Scientist: The target is the toxin CcdB: MARFDIFRMGDALVLDCQADLLSDLPTRIVVPLLPKQKAPPAKKVLNPIFRIDQAEYVLATEFVACVDRRELGAWIGTLSHCERDVVGALNLLLTGF

The starting design is a 63-residue minibinder: SLLREIDAAEQHFRDSPFAGYARRRTQRLRDAVRGGQYADDSVRFFLSLAVKTARVMERAAAQ

Backbone model:
């Protein structure tokens, strides 16, 4: 598993935001990915929108969580090509910039 | 009801050293419910993530 991999958790999706250097930790920092129709209008920088397969998902950055890595289910794909937007959202959440 | 589920989860952690964390997360979820901006299953998922986070914190503190 690598940074910005997408995993299923139950019926939902999460984005694995754990740095690759820290992949040996038993926990993962994850951010929910919500279908666009199930989320409020996305805040420009905080909640970037990504296309996954044939649907749009909103990164619900403010609901970041820490879970045991065994909670991560099936691998769905990756957003590694979107790191600027994801890092921008996390940076806004954590530092205000 | 969804609000009852949120209350039950918060109550579960009432004696935990992480009760303050749990209350802050559950209050955000109550605000999400009252605002009507999220589907119920999204809020349930956020609640499950908050619970899992608190459990990770408790396990780490017990070691």
């Amino acid at each position: 598993m690598a940074r910005f991999d997408i995993f299923r958790m139950g019926d939902a999706l999460v984005l694995d935001c754990q740095a690759d250097l820290l992949s040996d930790l038993p926990t993962r920092i994850v951010v929910p990915l919500l279908p666009k129709q199930k989320a409020p209008p996305a805040k420009k920088v905080l909640n970037p929108i990504f296309r996954i397969d044939q649907a749009e998902y909103v990164l619900a950055t403010e609901f970041v969580a820490c879970v045991d890595r065994r909670e991560l289910g099936a691998w769905i794909g990756t957003l590694s090509h979107c790191e600027r937007d994801v890092v921008g959202a996390l940076n806004l959440l954590l530092t205000g910039f | 009801s969804l609000l009852r589920e949120i209350d039950a989860a918060e109550q579960h952690f009432r004696d935990s050293p992480f009760a303050g964390y749990a209350r802050r997360r559950t209050q955000r979820l109550r605000d999400a419910v009252r605002g009507g901006q999220y589907a119920d299953d999204s809020v349930r998922f956020f609640l499950s993530l908050a619970v899992k986070t608190a459990r990770v914190m408790e396990r780490a503190a017990a070691q």

How does it sit on the target?

Colleague: Its third helix lays F45, F46, L49, T53 and V56 across the target's strands, its second helix touches target F63, and the loop between them meets target K38 and P40. All structures and binding effects here are computed rather than measured.

Scientist: How would T53V in the binder change the interaction?

Colleague: It would greatly weaken predicted binding. T53 hydrogen-bonds to the backbone of target C66, and with valine the binder has no reliable placement. Valine is similar in size but lacks the hydroxyl, suggesting that this bond anchors the helix.

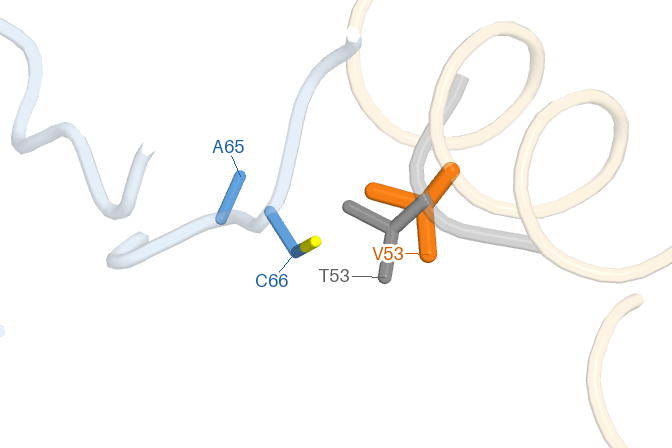
T53V beside target A65 and C66, with the old side chain gray, the new one orange and target residues blue. Each close-up shows one of several predicted models, with close polar atoms joined by dashes; the text goes by what most predictions agree on, which may be fewer bonds.

Scientist: What does F46I do to affinity?

Colleague: It raises predicted affinity, so F46I enters the parent sequence. Phenylalanine touches target P32, L34, A60 and F63, while isoleucine keeps only F63. However, binder A39 and S42 gain hydrogen bonds to the backbone of target K38, and binder Y38 gains contact with target A39. The smaller side chain may let this region settle closer.

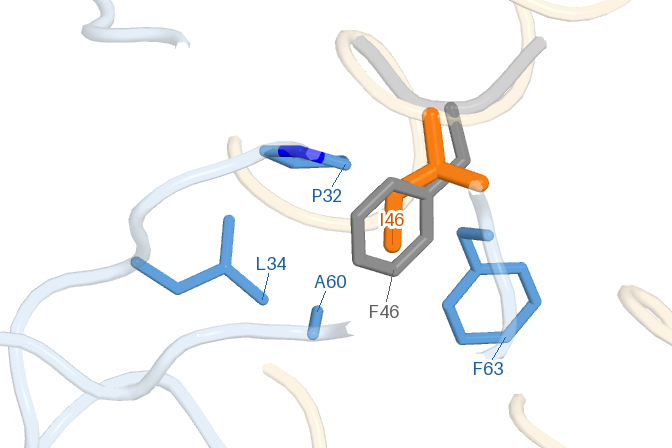
F46I with target P32, L34, A60 and F63.

Scientist: Is binding impaired by L49M?

Colleague: Yes, it's predicted to be. Both side chains lie against target M9, P32 and A65, but binder V56 loses contact with target C66. Perhaps the longer methionine nudges the helix out of position.

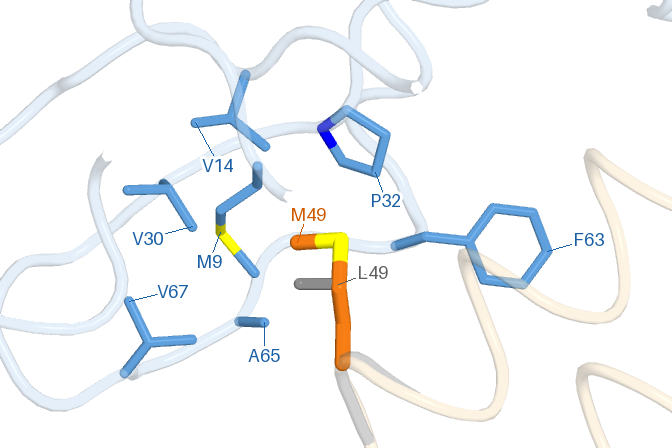
L49M among target residues including M9, P32 and A65.

Scientist: Is V56S likely to strengthen binding?

Colleague: No, it's expected to weaken it. Valine rests against target T27, C66 and V67, whereas serine only grazes those and D68. A small polar group probably leaves this patch poorly covered.

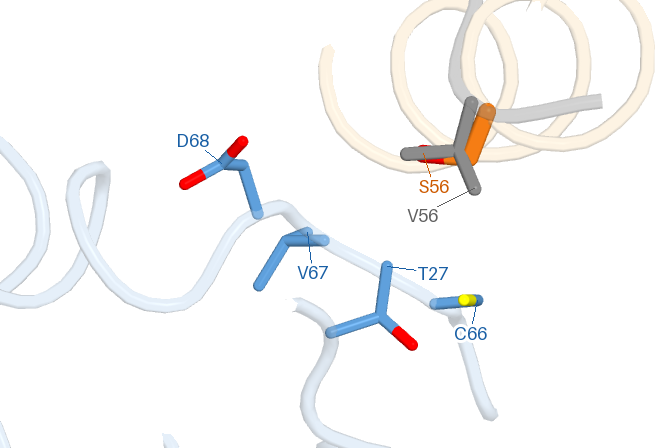
V56S with target T27, C66, V67 and D68.

Scientist: How would Q37D, in the binder's loop, alter the interaction?

Colleague: It likely wouldn't, according to the prediction, and the parent sequence keeps glutamine. Either residue touches target P40, a contact that seems to tolerate a shorter, charged side chain.

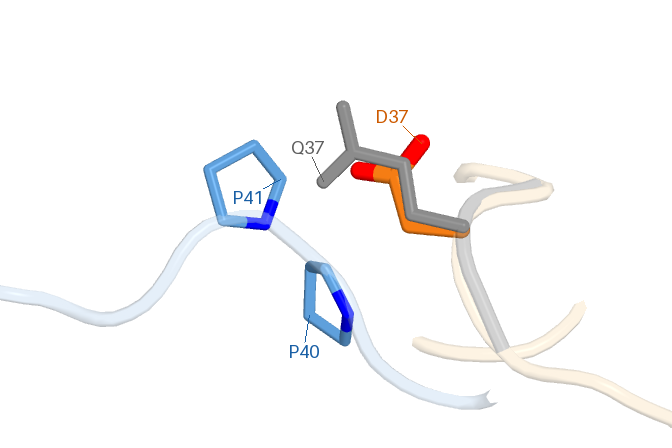
Q37D beside target P40 and P41.

Scientist: What happens to affinity with S42E?

Colleague: Computed affinity falls. Serine, early in the third helix, hydrogen-bonds to the backbone of target K38. Glutamate bonds to target Q37 instead, keeping contact with target L34 and adding P35. Meanwhile, binder Y38 loses target A39 and P40, and binder A39 loses its backbone bond. The longer side chain appears to dislodge the loop.

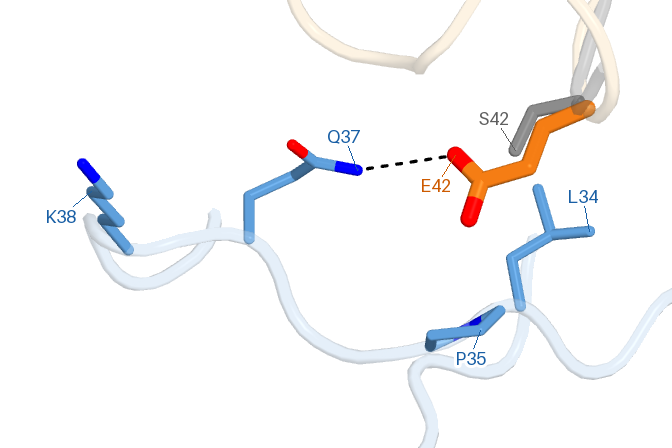
S42E with target L34, P35, Q37 and K38.

Scientist: Does R59Y impair binding?

Colleague: No, predicted binding is preserved, though the substitution isn't kept. Arginine, late in the third helix, forms a salt bridge with target D68, while tyrosine finds no lasting contact. That bridge apparently contributes little.

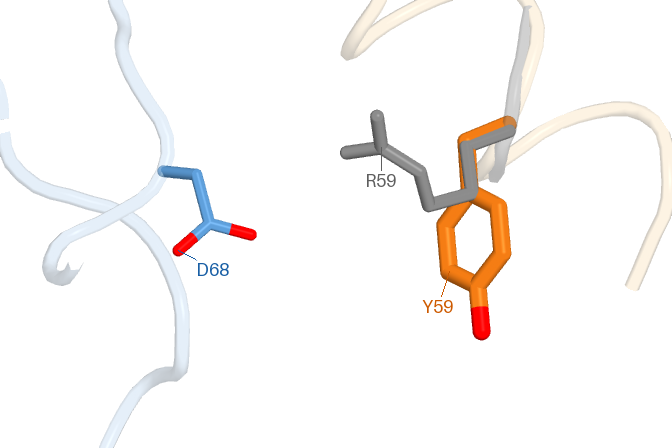
R59Y near target D68.

Scientist: Is L49E likely to tighten binding?

Colleague: No, this mutant is predicted to bind far worse, with no dependable docking arrangement. Leucine sits against nonpolar target M9, P32 and A65, where burying a charge would probably be costly.

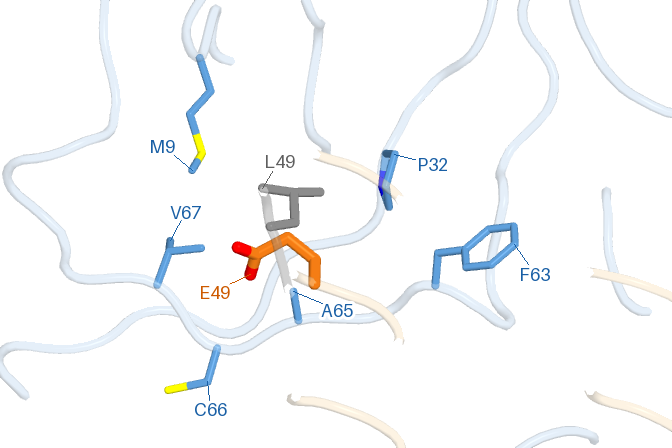
L49E among target residues including M9, P32 and A65.

Scientist: How would D41Y affect the interaction?

Colleague: It would weaken the modelled interaction. Aspartate, near the start of the third helix, makes a salt bridge with target K38. Tyrosine still touches that lysine and hydrogen-bonds to the backbone of target D11, but binder Y38 loses target A39. The new bond seemingly cannot repay the lost charge pairing and packing.

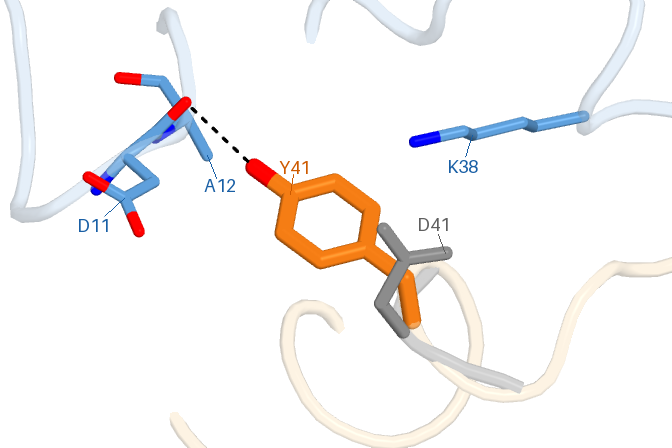
D41Y with target D11, A12 and K38.

Scientist: What does V56K do to affinity?

Colleague: It reduces predicted affinity sharply. Of valine's target partners, T27, C66 and V67, lysine retains only T27. Together with the serine mutant, this suggests a site suited to a compact nonpolar side chain.

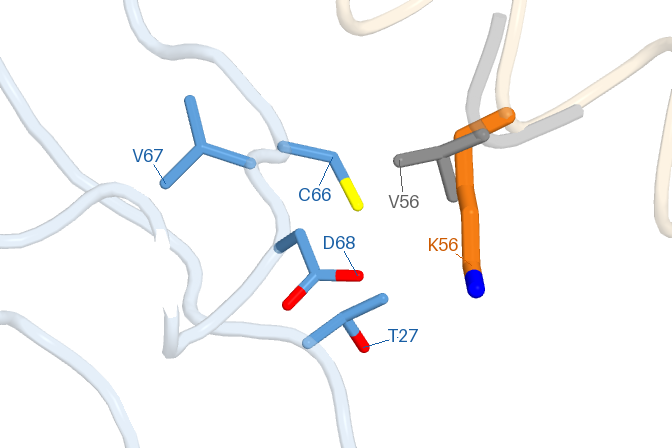
V56K with target T27, C66, V67 and D68.

Scientist: Is binding impaired by R28Q?

Colleague: Not at all; it's predicted to be enhanced, and R28Q joins F46I in the parent sequence. Arginine, on the second helix, lies against target E62 and F63, while glutamine touches just F63. Those contacts don't explain the gain.

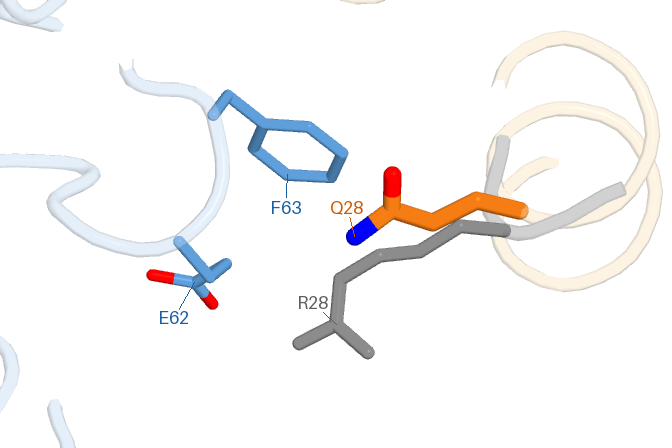
R28Q beside target E62 and F63.

Scientist: Is R25L likely to strengthen binding?

Colleague: No, weaker binding is expected. This second-helix arginine hydrogen-bonds to the backbone of target E62 and V64. Leucine leans on target F63, but its side chain cannot donate hydrogen bonds, which probably accounts for the loss.

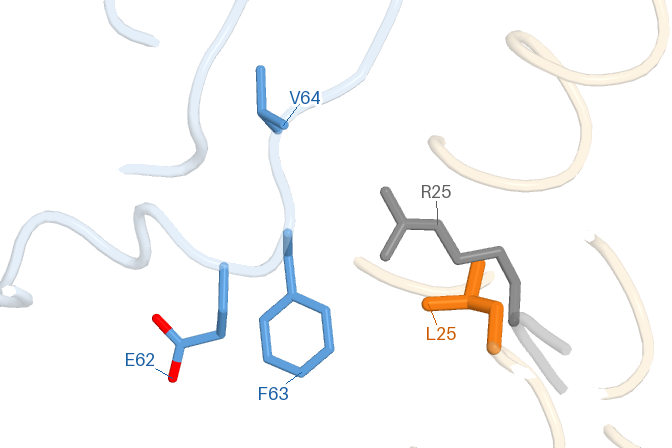
R25L with target E62, F63 and V64.

Scientist: How would A39L in the binder's loop change the interaction?

Colleague: It would weaken it greatly, by the prediction. Alanine touches target K38, and their backbones share a hydrogen bond. Leucine keeps the contact but loses the bond, and binder D41 stops packing against that lysine. Extra bulk may hold the backbones apart.

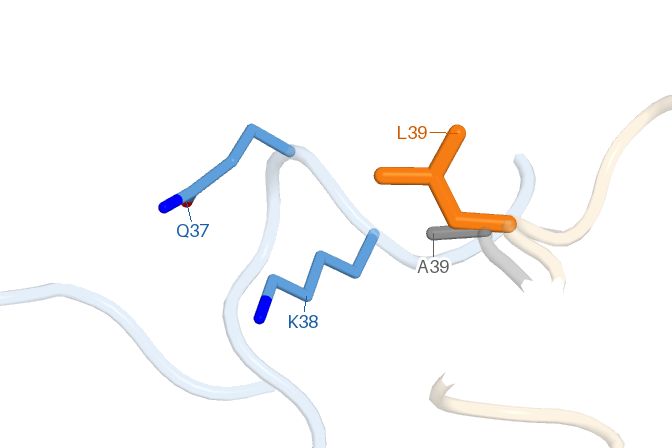
A39L beside target Q37 and K38.

Scientist: And what does A39Y do to affinity?

Colleague: It also lowers computed affinity steeply. Tyrosine touches target K38 without alanine's backbone bond. Two different large residues losing the same bond suggests that small size matters here.

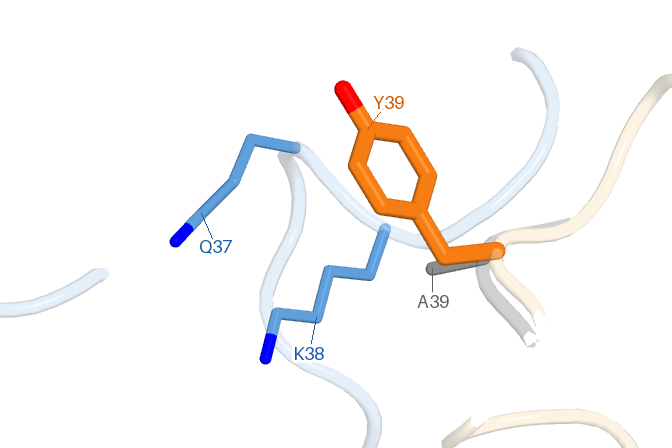
A39Y beside target Q37 and K38.

Scientist: Does Q37E in the binder impair binding?

Colleague: No, modelled binding holds about steady, and glutamine stays. Glutamate touches target P40 just as glutamine and aspartate do, so negative charge seems to matter little here.

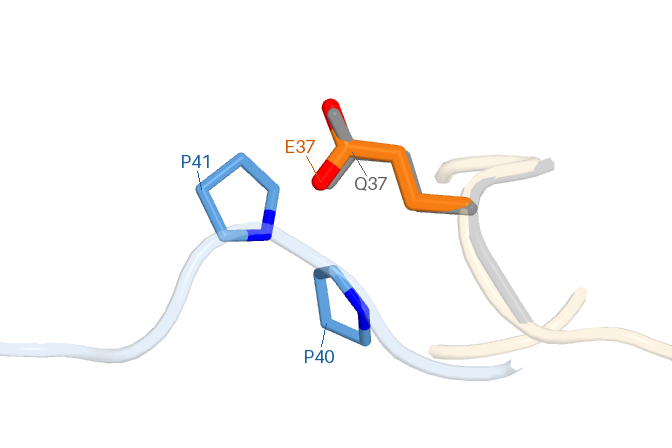
Q37E beside target P40 and P41.

Scientist: Is F18A likely to improve binding?

Colleague: Yes, it's predicted to, and it joins the parent sequence. Neither residue at this second-helix position makes a persistent target contact, but binder R25 gains contact with target F63. The effect is presumably indirect, perhaps a shift in how the helix sits.

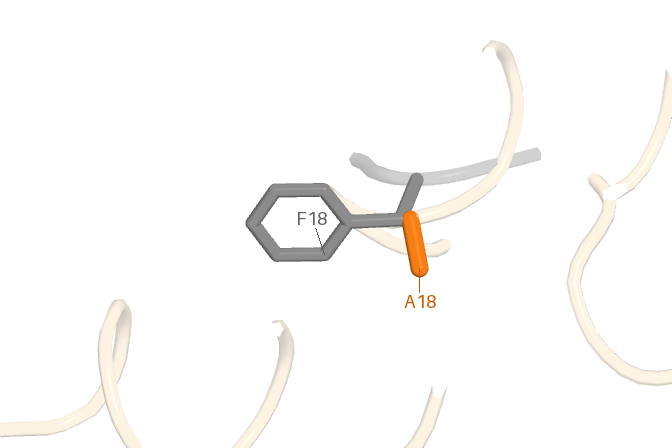
F18A, with no target residue close enough to be drawn.

Scientist: Which design ranks best overall?

Colleague: F18A+R28Q+F46I, which has a confidently modelled interface and is predicted to bind far better than the start: SLLREIDAAEQHFRDSPAAGYARRRTQQLRDAVRGGQYADDSVRFILSLAVKTARVMERAAAQ

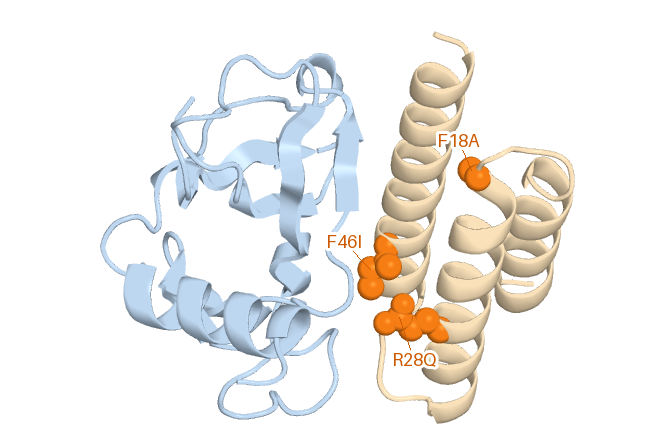
The final complex, with the target pale blue, the binder pale orange and the F18A+R28Q+F46I side chains as orange spheres.

Scientist: So what does this target want from a binder?

Colleague: The predictions favor a nonpolar helix face flanked by hydrogen bonds to the target's backbone. On the binder, that means threonine at 53 for target C66, arginine at 25 for target E62 and V64, and small residues, alanine at 39 and serine at 42, for target K38, whose charge pairs with aspartate at 41.

For packing, they favor isoleucine at 46, leucine at 49 and valine at 56, along with glutamine at 28 and, away from the interface, alanine at 18. Binder L29, Y38, F45 and K52 also make contacts, but no mutant tests them, while positions 37 and 59 tolerate the substitutions tried. The changes to avoid are bulk at 39, glutamate at 42, charge at 49 or 56, and giving up the polar bonds at 25, 41 or 53.